A phenylalanine on a β-strand, with isoleucine, tyrosine and leucine side chains nearby, marks the binding site on the TonB C-terminal domain-containing protein from Hymenobacter. Charged residues border this hydrophobic patch, and the binder set against it is a helical minibinder of 66 residues.

Target sequence: MALRSTLRLPLLTCLAALPLAARAQTAPVPDLPVVAVLDELQDQRAGLRYYDAAGAPLPAAAGAASYEVLQRLDSAGISWRVRRYDMASRRPLLALGFGGALPWGVPEGPSRQWYPSGQLREQASYRKGMAEGRLQTYYPNGETRRLVDYYKQKAVRAECYTATGDAAECPPYHTFAQPTSGSPDVQQQLSQDYPQYLPADYARPGKGIVYFAFYVDTLGRATAPRILRGDDEALNAAVLEAIRHLPRFEPARLEGRLAPDPIEGFVLYSPAVAKRRKP

Starting binder sequence: MPTLAELIKAARVSYVTEADKERALDVALARLNAEPDGEDEEEQPAQFHREFSEFLRLAMKSDYPR

This is the structural model for those sequences.
């Protein structure tokens, strides 16, 4: 079969010669650079990200449950596409477009998600990072679960159904990860906690800010902590250590399913913090 | 350079980009460095803390699935 493939790219050459399901099931993970942000792809047309089973980002394929292929759609680099795949089956889980200036685009255009079975779970559209038009979600049996019409970034109509097609009151589409009861937010918790991880007798003149990020995984754990902005290594290290000691969160949910949730926040330092610290 | 209030207003009507977050952090650092170390540091930083926390809350809202 000389027409099947003359290149070592069998998926592109063989798509016309093979069933679609067979092509999708045999595709390898592309050999692309692993990136954390789109800006790292300045000279590349595509890159990879990896995630573990709890949705935490990983630096490499080891331990990954899913991967994303990020692909440039134009030469100017202002349109991008994300395709997420299940690591084991190679089936698609997410297709989403991005538009706008780097280093980060915003969601733009059609979006689709699938159950691991290959059935459609959600379809939506985005404009300038906000939902527009119709969002529709489905049960695993293919019945409509949620139908929402968006206008000017607001849901102007929402209808929900049971798996057998009966009308139902709409539950929340997305709930964010939340700290345990008794704490108003993660910034207040970290502001109280981080000073205990400073070196003994730590002090600096003046004020500081530490801007941080981490993910809450589907087990409620704070994972992959990092400093986005901070000019003092001891403050940064104390904040990272405080994040590692956070109690479990109530995980985020997306259409009732546990979902990972990114968290960003900041804490402040002043000389008063050093004076009031007691181990 | 925009003020934090202008950034909050924009965040209510559009998606907050990474560049917007970086700009907000620059505004925050400039305000912290310009404020004197007074005896009642908690009152002025509390206003700033509320404003910057509001900006981040708006930046973290999204209909985008994760």
């Amino acid at each position: 079969m000389a027409l099947r493939s003359t290149l070592r790219l069998p998926l592109l050459t063989c798509l016309a010669a093979l069933p679609l399901a067979a092509r999708a099931q045999t595709a390898p993970v592309p050999d692309l650079p692993v990136v954390a942000v789109l800006d790292e792809l300045q000279d590349q047309r595509a890159g990879l990200r990896y995630y573990d089973a709890a949705g935490a980002p990983l630096p490499a394929a080891a331990g990954a449950a899913s991967y994303e292929v990020l692909q440039r759609l134009d030469s100017a680099g202002i349109s991008w596409r994300v395709r997420r795949y299940d690591m084991a089956s190679r089936r698609p889980l997410l297709a989403l477009g991005f538009g706008g200036a780097l280093p980060w685009g915003v969601p733009e255009g059609p979006s689709r998600q699938w159950y691991p079975s290959g059935q459609l779970r959600e379809q939506a559209s985005y404009r300038k990072g906000m939902a527009e038009g119709r969002l529709q979600t489905y049960y695993p049996n293919g019945e409509t679960r949620r139908l929402v019409d968006y206008y000017k970034q607001k849901a102007v109509r929402a209808e929900c159904y049971t798996a057998t097609g009966d009308a139902a009151e709409c539950p929340p589409y997305h709930t964010f990860a939340q700290p345990t009861s008794g704490s108003p937010d993660v910034q207040q918790q970290l502001s109280q906690d981080y000073p205990q991880y400073l070196p003994a007798d730590y002090a600096r003149p003046g004020k500081g800010i530490v801007y941080f990020a981490f993910y809450v995984d589907t087990l409620g754990r704070a994972t992959a902590p990092r400093i986005l902005r901070g000019d003092d290594e001891a403050l940064n290290a104390a904040v990272l250590e405080a994040i590692r000691h956070l109690p479990r969160f109530e995980p985020a949910r997306l259409e009732g399913r546990l979902a990972p949730d990114p968290i960003e926040g900041f804490v402040l330092y002043s000389p008063a913090v050093a004076k009031r610290r007691k181990p | 350079m925009p003020t934090l209030a202008e950034l909050i207003k924009a965040a209510r009507v559009s998606y907050v980009t990474e560049a917007d977050k970086e700009r907000a952090l620059d505004v925050a650092l400039a305000r912290l460095n310009a404020e004197p170390d007074g005896e009642d540091e908690e009152e002025q930083p509390a206003q700033f803390h509320r404003e910057f926390s509001e900006f981040l809350r708006l930046a973290m809202k999204s209909d985008y699935p994760r």

Nothing here is measured in a laboratory: every structure and outcome is a computational prediction.

The phenylalanine is the target's Phe266. In the starting complex, His49, Phe52 and Leu56 of the binder's third helix gather around it, while the second helix covers the target's Ile209 and Tyr211 and forms salt bridges with its Arg229 and Glu264. Each candidate adds one mutation to the best design so far and is compared with that design.

## Candidate 1: E35I

The E35I variant is predicted to leave the binder better able to bind the target. Glu35, in the loop after the binder's second helix, forms a salt bridge with the target's Lys207. Isoleucine instead rests against that lysine and hydrogen-bonds to it through the backbone, while the binder's Asp37 takes over the salt bridge. Lysine has a hydrocarbon stem as well as a charged tip, and the new arrangement probably uses both. E35I is carried forward.

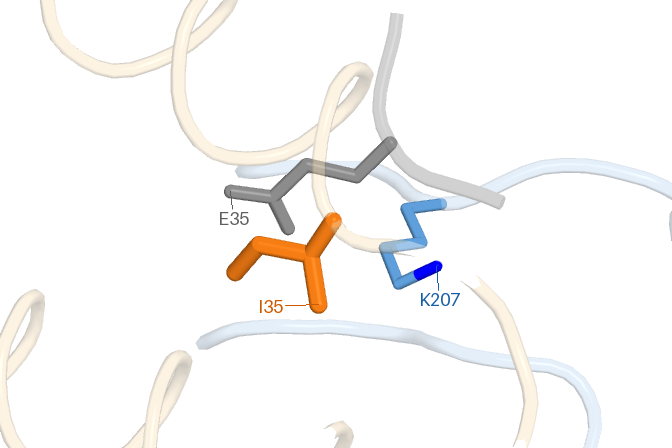
E35I beside Lys207, with the old side chain in gray, the new one in orange and the target in blue. These views use one predicted model apiece and draw its polar contacts as dashes; the text counts only contacts that most of the models share.

## Candidate 2: S14G

After S14G, predicted binding to the target is reduced. Ser14, in a binder loop, only grazes the target's Met130. Glycine makes no lasting contact, and the binder's Lys61 also leaves the target's Phe176. So slight a contact at position 14 hardly explains the result, though glycine may loosen the loop. Serine stays.

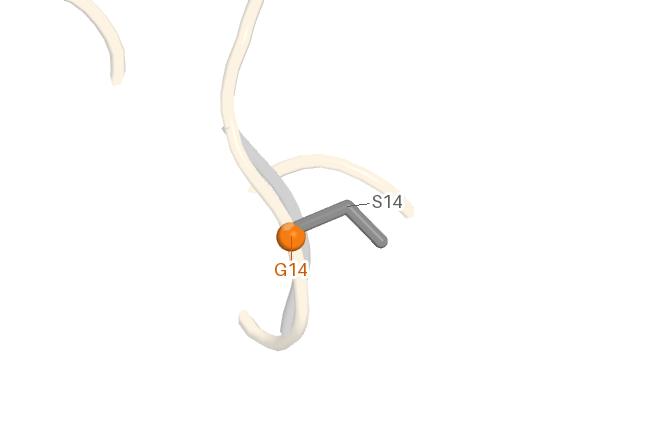
S14G, with the old binder laid onto the new pose and no target residue near enough to draw.

## Candidate 3: E22W

The computed affinity of E22W is compromised. Glu22, on the binder's second helix, pairs with the target's Arg229, whereas tryptophan lies against both that arginine and the adjacent Leu228. The added nonpolar contact apparently fails to repay the lost salt bridge, and glutamate is retained.

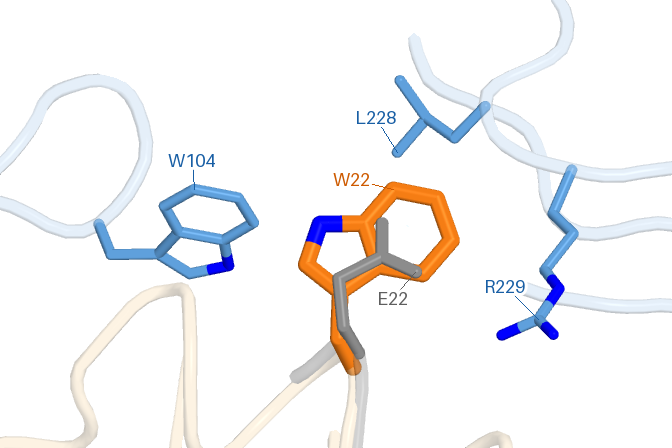
E22W with the target's Trp104, Leu228 and Arg229.

## Candidate 4: E18F

Set against E18F, the best design so far is expected to remain the better binder. Glu18, on the second helix, touches the target's Pro103 and Trp104 but lies near the like charge of its Glu264. Phenylalanine keeps both contacts and removes that repulsion. Elsewhere, binder Leu25 gains contact with target Ile209, while binder Leu56 loses target Tyr211. That loss may matter, since the local contacts do not explain the outcome. The mutation is dropped.

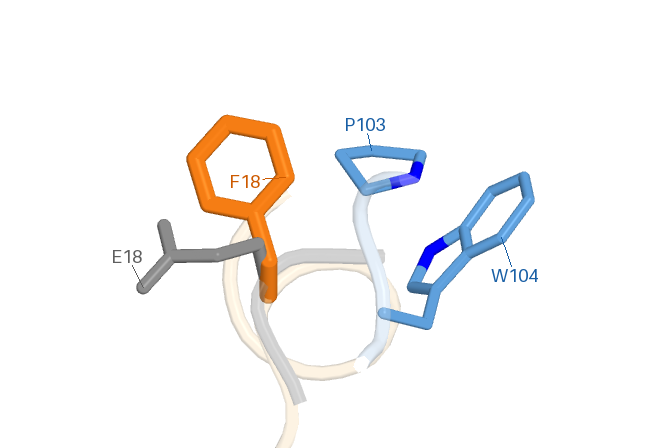
E18F next to the target's Pro103 and Trp104.

## Candidate 5: S53A

When S53A is modelled, the complex is destabilized. Ser53, on the binder's third helix, hydrogen-bonds to the target's Gln187; alanine lacks the hydroxyl and merely brushes the target's Phe266. The binder shifts, gaining some packing through Leu25 and Arg66 but losing the bridge from Asp37 to target Lys207. The lost polar interactions probably outweigh these gains, and serine is kept.

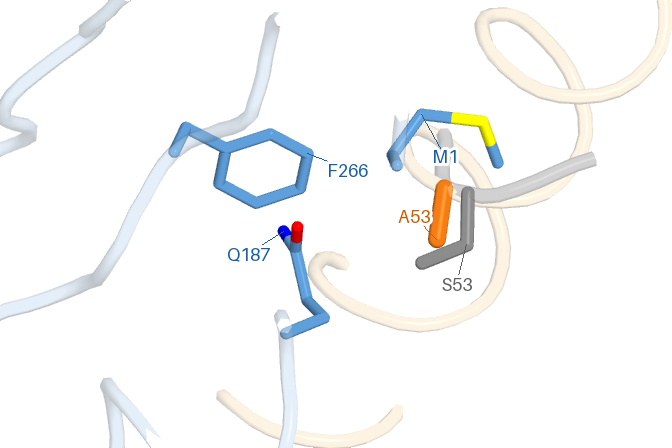
S53A with the target's Met1, Gln187 and Phe266.

## Candidate 6: L32A

L32A is predicted to leave the binder less able to bind the target. Leu32, on the second helix, lies against the target's Lys207 and Leu268. Alanine still reaches Leu268 but meets Lys207 through a backbone hydrogen bond. As the binder resettles, its Leu25 and Ala28 meet target Phe266, while its Phe48 parts from Leu268. Leucine's bulk seems to help position the helices, and it remains.

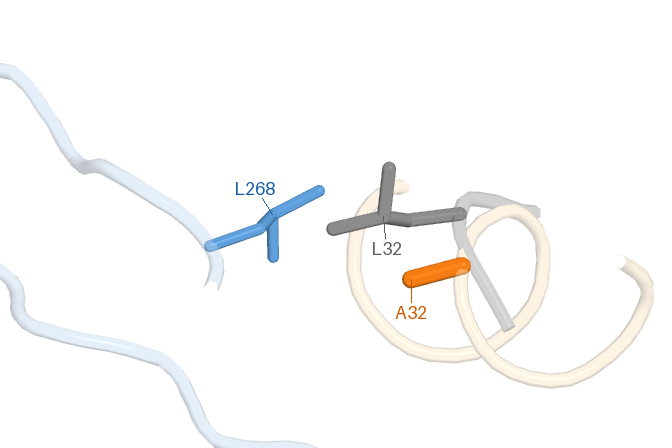
L32A near the target's Leu268, with the old binder laid onto the new pose.

## Candidate 7: L56R

After L56R, predicted binding is sharply reduced. Leu56 extends from the binder's third helix onto the target's Tyr211, Gly265 and Phe266. With arginine, the binder cannot be placed reliably, so no new contacts can be described. The likely cause is the cost of burying a long, charged side chain in a hydrophobic patch. Leucine stays.

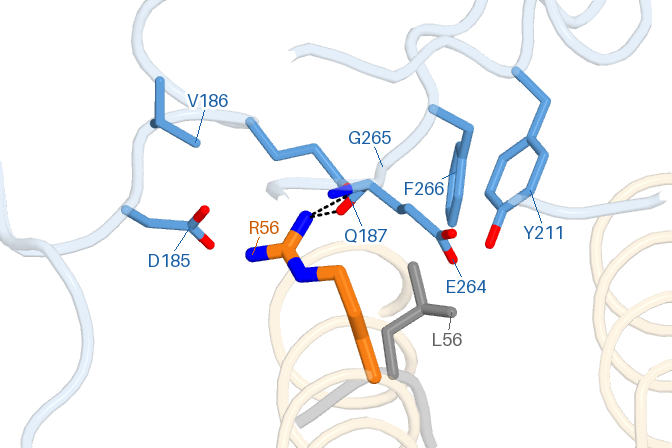
L56R among target residues including Gln187, Tyr211, Gly265 and Phe266.

## Candidate 8: H49A

For H49A, modelled affinity is compromised. Both histidine and alanine at this third-helix position touch the target's Phe266, but with alanine the binder moves and its Ser53 loses the hydrogen bond to target Gln187. The larger side chain may hold the helix where that bond can form, a reading consistent with S53A. Histidine is retained.

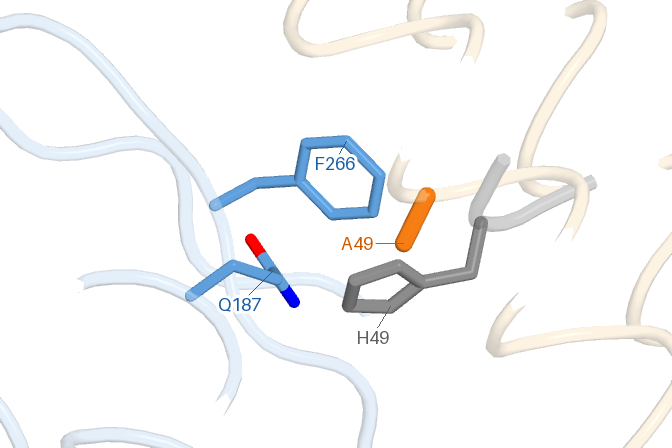
H49A with the target's Gln187 and Phe266.

## Candidate 9: F48W

If F48W is made, the best design so far is expected to remain much the better binder. Phe48, on the third helix, sits against the target's Leu268, and the tryptophan variant yields no trustworthy arrangement of the complex. Both residues are aromatic, which suggests that the larger indole does not fit. The mutation is set aside.

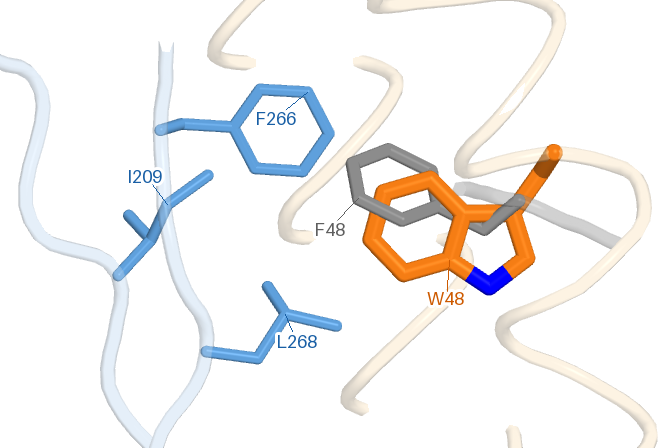
F48W with the target's Ile209, Phe266 and Leu268.

## Candidate 10: F52Y

When F52Y is modelled, the complex is strongly destabilized. Phe52, on the binder's third helix, contacts the target's Ile209 and Phe266. Tyrosine adds only a hydroxyl, yet the binder's position becomes uncertain. There is plausibly neither room nor a hydrogen-bonding partner for that group here. Phenylalanine is kept.

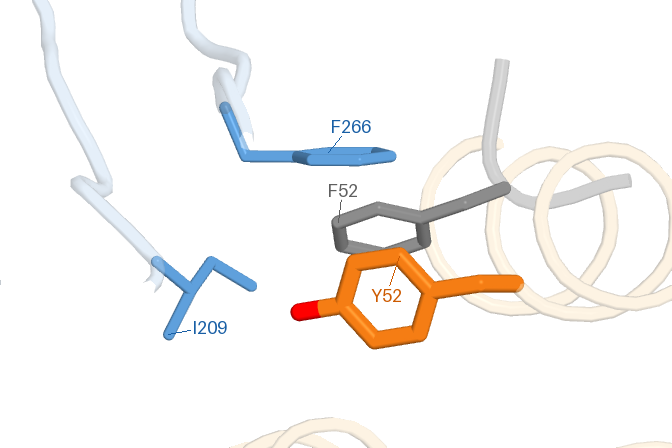
F52Y beside the target's Ile209 and Phe266.

## Candidate 11: M60R

The M60R variant is predicted to be far better able to bind the target. Met60, late in the binder's third helix, rests on the target's Pro262 and Ile263. Arginine instead lies against target Phe176 and forms a salt bridge with target Asp261, and an accompanying shift brings binder Tyr64 onto target His174. Arginine probably suits this position, unlike position 56, because it finds both a countercharge and an aromatic surface. M60R is carried forward with E35I.

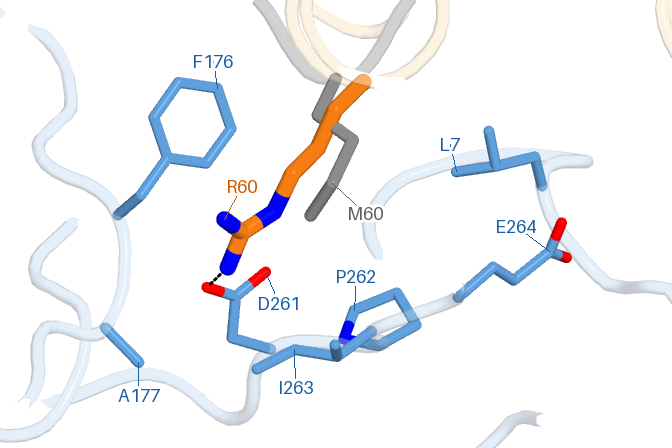
M60R among target residues including Phe176, Asp261, Pro262 and Ile263.

## Candidate 12: K21Y

Computed binding after K21Y is greatly reduced. Lys21, on the binder's second helix, forms a salt bridge with the target's Glu264. Tyrosine cannot supply the charge and contacts target Trp104 instead, with the binder in a different pose. The bridge may therefore help orient the whole binder. Lysine stays.

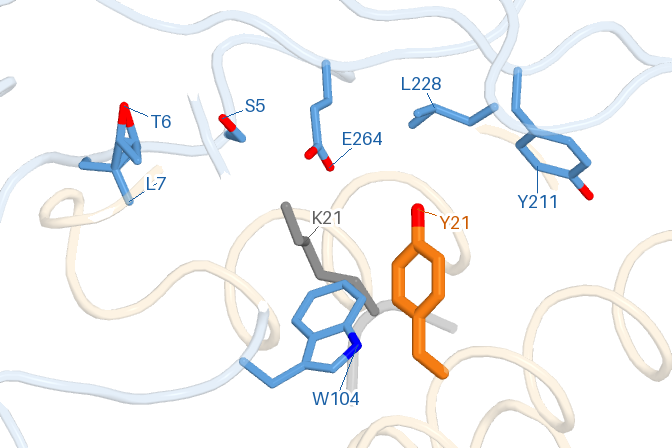
K21Y with target residues including Trp104, Tyr211 and Glu264.

## Candidate 13: P45I

The predicted affinity of P45I is improved. Pro45, early in the binder's third helix, has no persistent contact with the target. Isoleucine reaches target Lys207, and in the adjusted pose binder Glu41 forms a salt bridge with the same lysine. Binder Tyr64 moves from the target's His174 to its Leu96. Fuller enclosure of Lys207 is a likely reason for the gain, and removing proline may also steady the helix. P45I is carried forward.

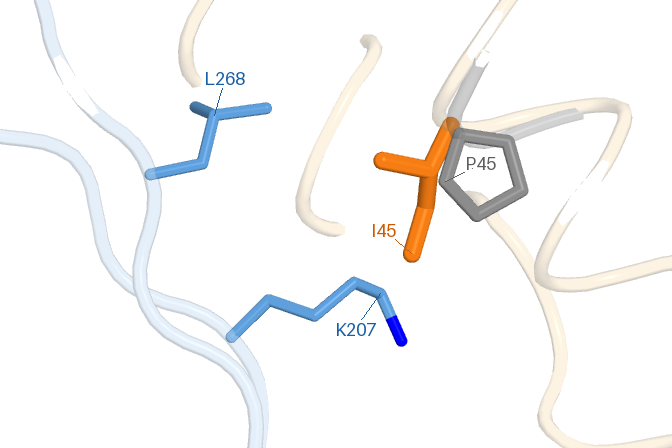
P45I with the target's Lys207 and Leu268.

## Candidate 14: R66I

With R66I, the best design so far is expected to be roughly matched as a binder. Arg66, at the binder's C-terminus, only skims the target's Arg84, Gln113 and Leu254. Isoleucine settles on target Leu135 and Tyr173, and the binder shifts so that its Tyr64 trades target Leu96 for His174 and Phe176. These contacts bring no evident net benefit, perhaps because the tail has several comparable resting places. Arginine remains.

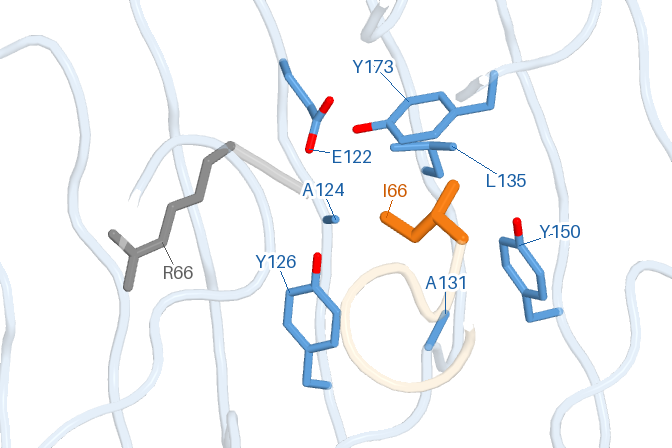
R66I with target residues including Tyr126, Leu135 and Tyr173, the old binder laid onto the new pose.

## Candidate 15: K61E

When K61E is modelled, the complex is stabilized. In the best design so far, Lys61 of the third helix makes no stable contact with the target. Glutamate lies against target Phe176, and the pose adjusts: binder Tyr64 leaves target Leu96 for Tyr173 and His174, and binder Glu18 meets target Arg8. Glu61 forms no salt bridge, so the benefit may come from this repacking more than from direct charge pairing. K61E is kept.

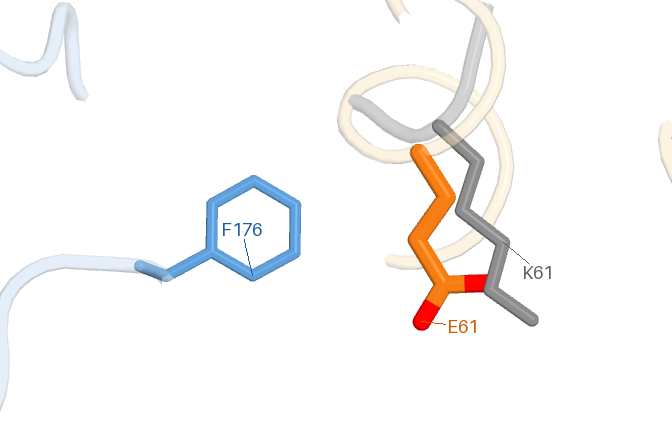
K61E beside the target's Phe176.

## The resulting design

The best design overall carries E35I, P45I, M60R and K61E. It is predicted to bind far better than the starting design, and its interface is modelled with confidence.

Final binder sequence: MPTLAELIKAARVSYVTEADKERALDVALARLNAIPDGEDEEEQIAQFHREFSEFLRLARESDYPR

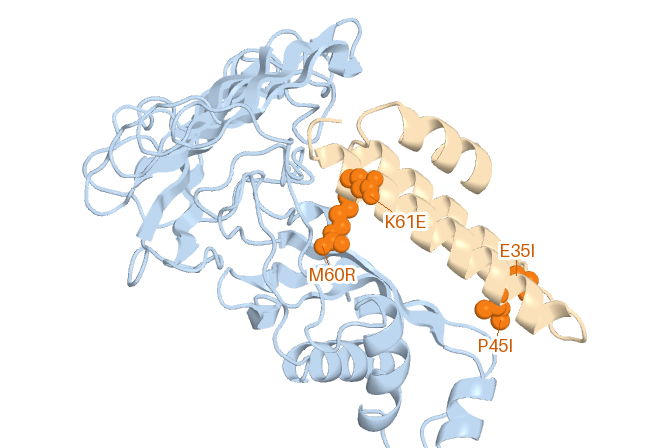
The whole final complex, with the target in pale blue, the binder in pale orange and the side chains that differ from the start as orange spheres.

## What the target asks of a binder

The predictions favor a closely fitted hydrophobic centre, with the binder's Phe48, Phe52 and Leu56 covering the target's Ile209, Tyr211, Phe266 and Leu268. A larger ring at 48, a hydroxyl at 52 and arginine at 56 each carry a large predicted penalty. Nearby, binder Leu32, His49 and Ser53 are all preferred to alanine, probably for the bulk of the first two and the serine's hydrogen bond to target Gln187.

Around this centre, the predictions favor complementary charges: binder Lys21 for target Glu264, binder Arg60 for target Asp261, and an acidic residue at 22 for target Arg229. The target's Lys207 is best served by isoleucines at binder positions 35 and 45 together with the acidic Asp37 and Glu41, and its Phe176 by the binder's Arg60 and Glu61. The changes to avoid at the rim are glycine at 14 and large aromatic residues in place of the charged ones at 18, 21 and 22, even where they appear to add packing or relieve a repulsion.